Q: What chemical problem does this site pose?

A: The target, an SHSP domain-containing protein from Asteraceae, presents a strand edge lined with charged side chains and flanked by nonpolar patches. A binder has to satisfy the exposed backbone groups while accommodating both kinds of neighbour. The structures and binding outcomes here all come from computation, and none is a measurement.

Q: The target sequence is: MSGSPGTKSVEVKPSINLSGTAKDAKEAPPLGMVDIGESQRAYIFRVSLPGVCKPQCNVKLDVRVDGRVEIEGLVQDSEFLTNHASNKYKPKVQELAPPGNFNVSFNLPGRVDPRLVSPTFRNTGILEVVVMKHTLPTVQPVNPGTPVTTHF

The starting 64-residue minibinder is: VDEALFARSKPRFDRARRRAIEEGRPVIVEVPWRNAAGDRLRIRFILGADGTVIQQRLRIDYAN

Predicted starting complex, target first:
Amino acid sequence: MSGSPGTKSVEVKPSINLSGTAKDAKEAPPLGMVDIGESQRAYIFRVSLPGVCKPQCNVKLDVRVDGRVEIEGLVQDSEFLTNHASNKYKPKVQELAPPGNFNVSFNLPGRVDPRLVSPTFRNTGILEVVVMKHTLPTVQPVNPGTPVTTHF
Amino acid sequence: VDEALFARSKPRFDRARRRAIEEGRPVIVEVPWRNAAGDRLRIRFILGADGTVIQQRLRIDYAN
């Protein structure tokens, strides 16, 4: 009788079960993967930055009027295998983003207004940014959902 | 929007914009900011010679 589906006794791989907030982390993509969306007046993008979490996050986001986006940051080494009460551990599975500097860059499909950039860093390690499309000159912004038009 | 922070940052931005126009060359200005989620940001604007923003560089600055 061969093994049954739905049990971890099929073997070959460790079985990993998720519950609670860990289910949200399971969907976290590898470091630097990007989604880009577009609406009539804005672009939205999100970037996977697992391991770049509050409070040790130091992320730089650069947005240029031609639509170029550059993101730089540092994934700090947690030393988790060697910094646990003087214990040293051997790695068995290492699928998280490695420590070190990273750069993620891409072009949005068109010109943007660099005054109108609204970043939000999600708890899931995702940086989400709304950027308004380039419009000059403008008397008054279209509302609602316009992130920063009235501030600068 | 943090209204008090904006009120302190806007004059710095406006002076830099005026300087870029008057001098006919790019100017960089950095202002502190806070988003709706309460994260501290440092925003660096690169203003072109016509006073328009051509680039924004921001740093998400948590706790340190």

How do they meet?

A: The binder's third strand pairs with the target's backbone from Val59 to Val65, while its first helix and neighbouring strands gather around the target's terminal His151 and Phe152. Each mutant is compared with the parent, the best design up to that point.

Q: What does Val53Leu do, in the loop before the binder's third strand?

A: Predicted binding is greatly reduced. Valine rests against the target's Pro114 and Arg115, whereas the leucine mutant has no reliable placement. The longer side chain may not fit there.

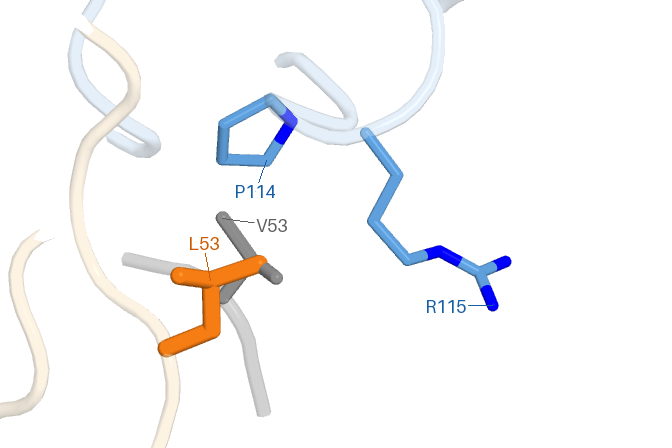
Val53Leu near the target's Pro114 and Arg115, with the old side chain gray, the new one orange and target residues blue. These views use one predicted model apiece and draw its polar contacts as dashes; the text counts only contacts that most of the models share.

Q: And Lys10Arg, in the first helix?

A: That mutant is less likely to bind, by the model. Lysine lies against the target's Phe152. Arginine keeps the charge with a broader tip, but the resulting complex is too uncertain to show why it fares worse.

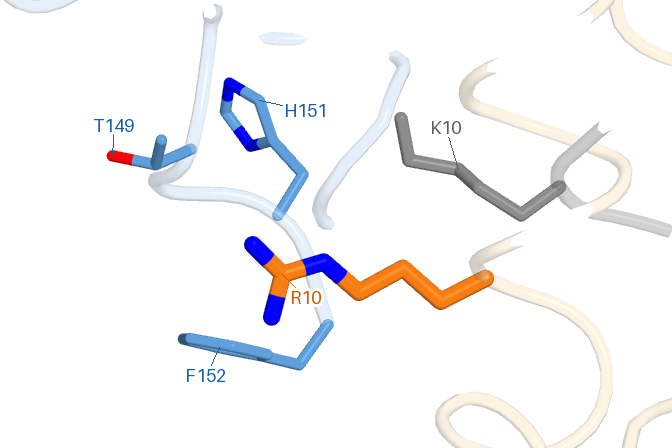
Lys10Arg with the target's Thr149, His151 and Phe152.

Q: What about Arg59Leu, on the third strand?

A: Predicted binding falls sharply. Arginine hydrogen-bonds to the target's Asn58 and contacts its Lys60. Leucine's side chain cannot form such a bond, a possible reason why no dependable complex emerges.

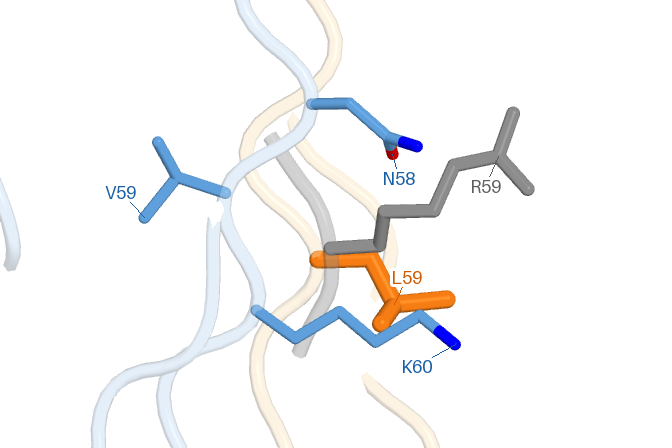
Arg59Leu beside the target's Asn58, Val59 and Lys60.

Q: Suppose Val1His, Val53Gln and Gln55Glu come together.

A: The model makes binding far less likely. In the parent, Val1 touches the target's His151, Val53 its Pro114 and Arg115, and Gln55 hydrogen-bonds to its Asp62. The mutant's position is unresolved. Glutamate could repel Asp62, but the blame cannot be assigned to one edit.

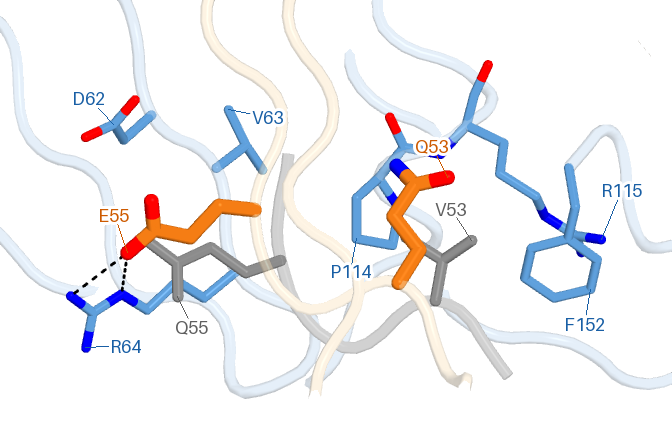
Gln55Glu and Val53Gln with the target's Asp62, Arg64, Pro114 and Arg115.

Q: How do Lys10Ser, Ile54Val and Leu58Phe fare?

A: They bring a large reduction in predicted binding. The parent's Lys10 meets the target's Phe152, Ile54 pairs with its Val65 backbone, and Leu58 pairs with its Leu61 while touching Pro119. No trustworthy arrangement replaces this. Phenylalanine might crowd the strand, though that edit is not isolated.

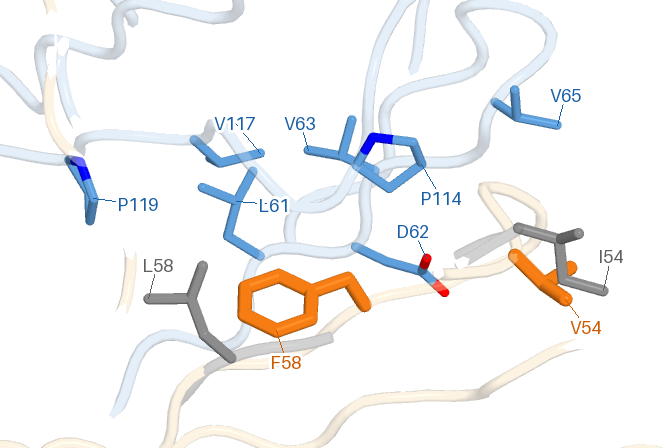
Leu58Phe and Ile54Val laid onto the parent's pose, near the target's Leu61, Val65 and Pro119.

Q: What happens with Tyr62Pro, just past the third strand?

A: Predicted binding is improved, and this mutant becomes the parent. Tyrosine lies against the target's Lys54 and Cys57, while proline reaches its Phe121. The small, rigid ring may suit that aromatic surface and steady the strand's end. Elsewhere, the binder's Arg17 gains a hydrogen bond to the backbone of the target's Phe152.

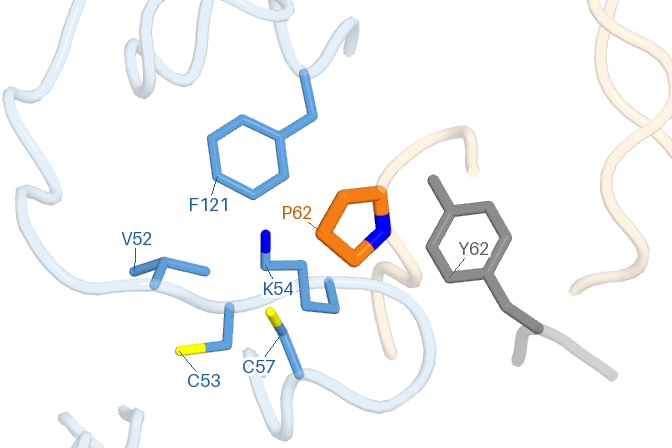
Tyr62Pro, with the old binder laid onto the new pose, near the target's Lys54, Cys57 and Phe121.

Q: Back in the first helix, what does Phe13Leu do?

A: Binding becomes much less likely, by the model. The binder's Phe13 sits against the target's Phe152, and with leucine the complex cannot be placed with confidence. A broad aromatic face probably holds that ring better than a smaller, branched side chain.

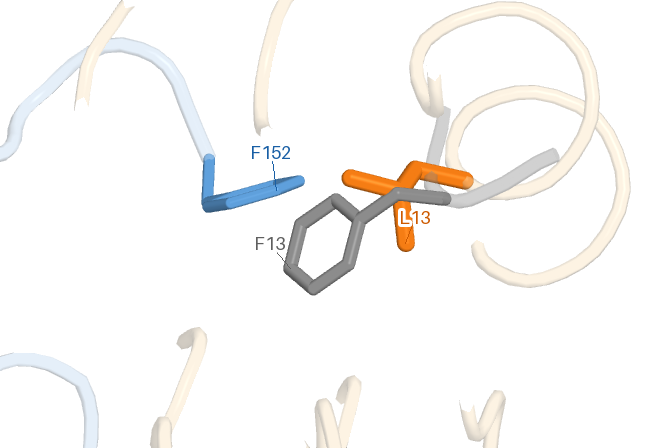
Phe13Leu laid onto the parent's pose, beside the target's Phe152.

Q: And Val53Ile?

A: Predicted binding is severely reduced. Valine's contact with the target's Pro114 and Arg115 gives way to an uncertain complex. Isoleucine keeps valine's branching and adds just one carbon, so together with the leucine result this suggests a tight size limit.

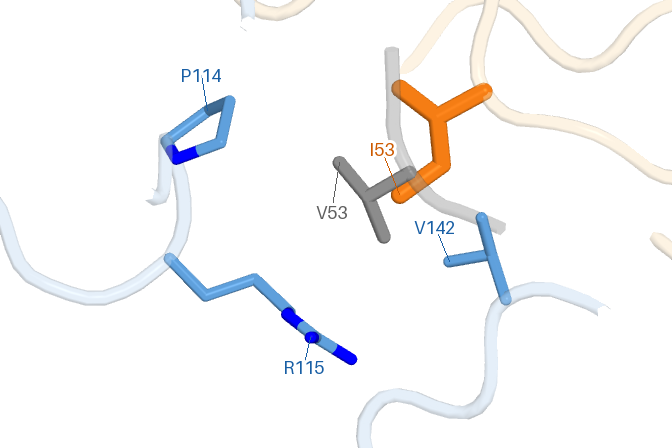
Val53Ile with the target's Pro114, Arg115 and Val142.

Q: What comes of Gln56Asn, on the third strand?

A: The mutant is far more likely to bind, by the model, and takes over as parent. Asparagine keeps the backbone pairing with the target's Val63 and the hydrogen bond to its Pro114 backbone, but loses touch with its Val117. The binder's Lys10 regains contact with the target's Phe152, while Arg17 loses its bond there. A shorter amide may make the Pro114 bond with less strain, though the contacts alone do not explain so large a gain.

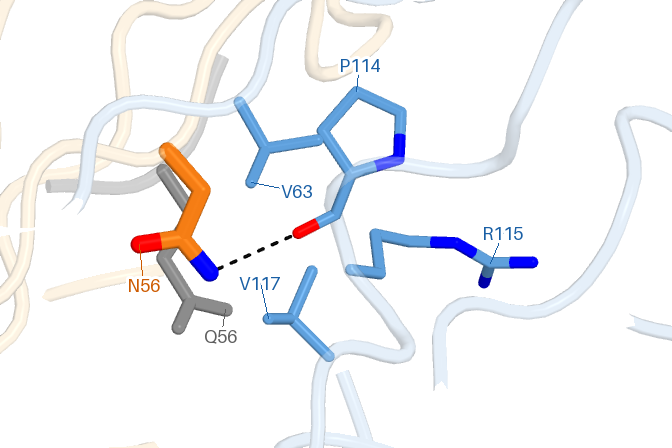
Gln56Asn among the target's Val63, Pro114, Arg115 and Val117.

Q: How about Asn56Arg, Arg57Met and Arg59His together?

A: Predicted binding drops steeply, and no credible pose remains. The parent's Arg57 only grazes the target's Leu61 and Asp62, and its Arg59 sits near the like-charged Lys60. Asn56 is more closely engaged, so a long arginine could disrupt its bond to the target's Pro114, but the edits are not separated.

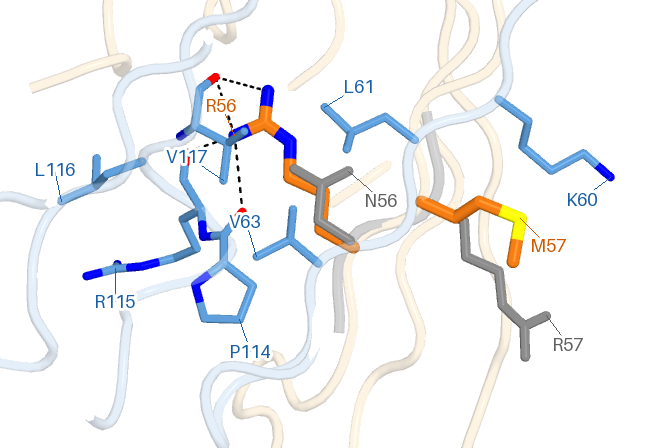
Asn56Arg and Arg57Met near the target's Leu61, Val63, Pro114 and Val117.

Q: What about Val1Thr, Gln55His and Ile60Thr?

A: By the model, this combination is much less likely to bind. Binder position 1 has no lasting contact either way. His55 still touches the target's Asp62 and Arg64 but lacks glutamine's hydrogen bond to Asp62. Thr60 gives up isoleucine's contact with the target's Pro119, meets its Pro55 and Phe121, and hydrogen-bonds to the backbone around its Cys57. Those polar bonds may not repay the cost of shedding water, although no single edit can be blamed.

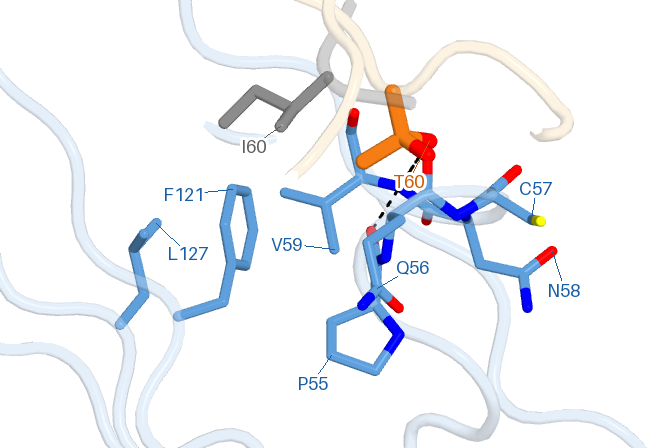
Ile60Thr with the target's Pro55, Cys57, Asn58, Val59 and Phe121.

Q: What does Phe6Asp do in the first helix?

A: The reduction in predicted binding is large. Phenylalanine touches the target's His151, whereas aspartate finds no stable partner. The binder shifts, and its Ser9, Lys10 and Phe13 all leave the target's Phe152. The ring at position 6 seems to help hold the target's tail against the helix.

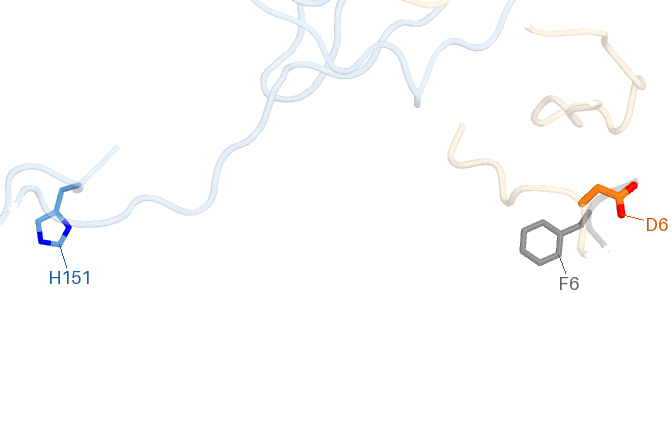
Phe6Asp beside the target's His151.

Q: And Phe6Tyr?

A: Predicted binding is essentially unchanged, and the parent stays. Tyrosine keeps the contact with the target's His151, although the binder's Lys10 slips off Phe152. Set against aspartate, this suggests that either aromatic ring serves.

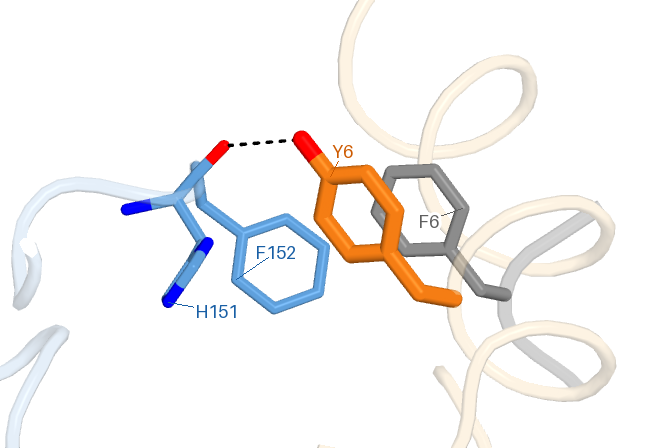
Phe6Tyr with the target's His151 and Phe152.

Q: What follows from Ala37Glu, in the loop between the binder's first and second strands?

A: The model finds it about as likely to bind, so the edit is not carried forward. Alanine just brushes the target's Thr120, and glutamate lies against it more fully. Extra contact at this margin apparently adds little.

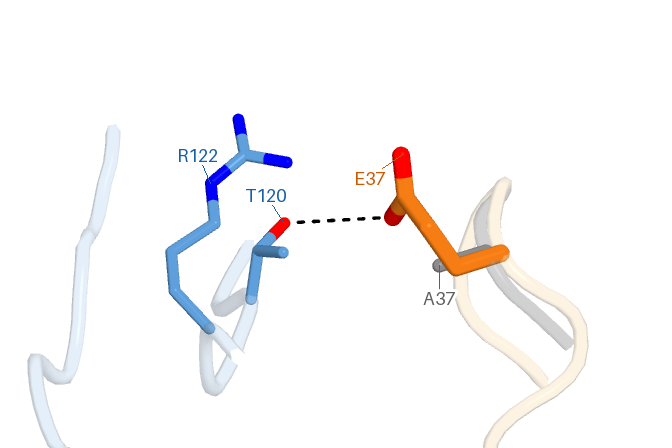
Ala37Glu near the target's Thr120 and Arg122.

Q: How do Asp39Gln, Ile54Val and Gln55Arg fare together?

A: Predicted binding improves, making this mutant the parent. On the second strand, Asp39 hardly reaches the target's Phe121, but glutamine lies against it and hydrogen-bonds to its backbone. Val54 preserves the pairing with the target's Val65. Arg55 replaces a neutral hydrogen bond to the target's Asp62 with a salt bridge. The binder's Asn56 and Ile60 also gain contacts, while Lys10 leaves the target's Phe152. Both Gln39 and Arg55 are plausible contributors, but neither is tested alone.

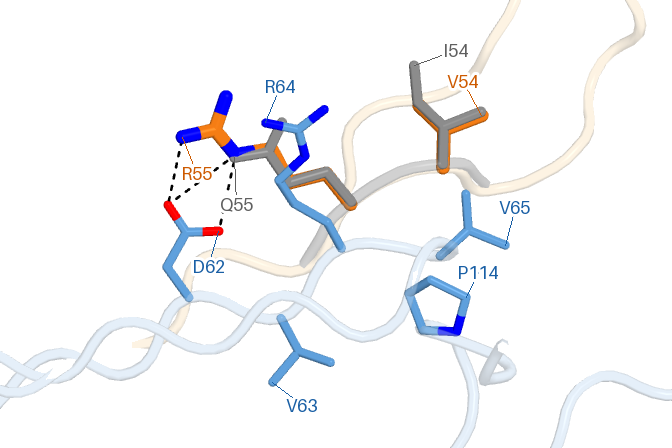
Gln55Arg and Ile54Val along the target's Asp62, Val63, Arg64 and Val65.

Q: What does Pro62Phe do?

A: Predicted binding is heavily reduced. Proline nestles against the target's Cys53, Lys54 and Phe121. Phenylalanine instead pairs with its Val59 backbone and reaches Pro119, Thr120, Phe121 and Leu127. The binder shifts, pulling its Ser9, Phe13 and Val31 away from the target's Phe152. Fitting the large ring at one end seems to cost the grip at the other.

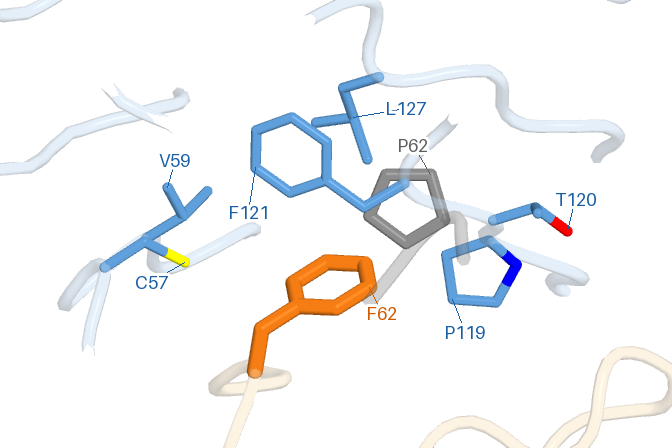
Pro62Phe, with the old binder laid onto the new pose, near the target's Val59, Pro119, Phe121 and Leu127.

Q: Which design is best overall?

A: The one carrying Asp39Gln, Ile54Val, Gln55Arg, Gln56Asn and Tyr62Pro. Its interface is confidently modelled, and its predicted binding is greatly improved over the start.

Its sequence is: VDEALFARSKPRFDRARRRAIEEGRPVIVEVPWRNAAGQRLRIRFILGADGTVVRNRLRIDPAN

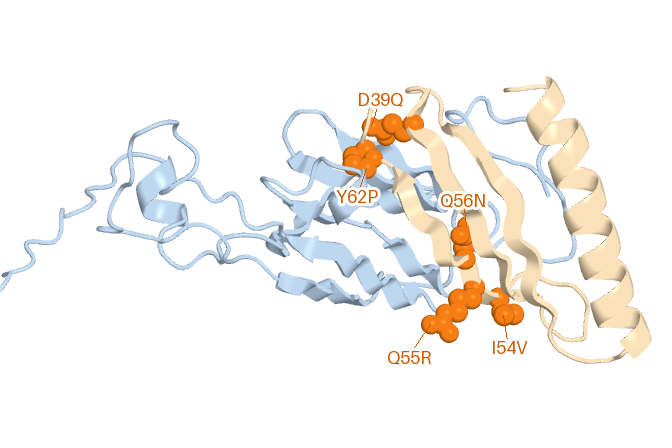
The final complex, with the target pale blue, the binder pale orange and side chains that differ from the start as orange spheres.

Q: So what does this target want from a binder?

A: The predictions favor a strand whose positions 54, 56, 58 and 60 pair with the target's Val65, Val63, Leu61 and Val59. The clearest preferences are a compact valine at 53, the short amide of asparagine at 56 beside the target's Pro114, and proline rather than an aromatic ring at 62. Arginine is preferred to leucine at 59. With support only from combined edits, they also favor nonpolar Leu58 and Ile60 near the target's Pro119, arginine at 55 opposite its Asp62, and glutamine at 39 against its Phe121.

For the target's tail, they favor an aromatic residue at binder position 6 and phenylalanine at 13, with Val31, Trp33 and Phe45 completing the nonpolar seat for Phe152, and lysine over arginine at 10. The changes to avoid are extra bulk at 53, loss of either helix ring, and new local contacts that pull the binder away from Phe152.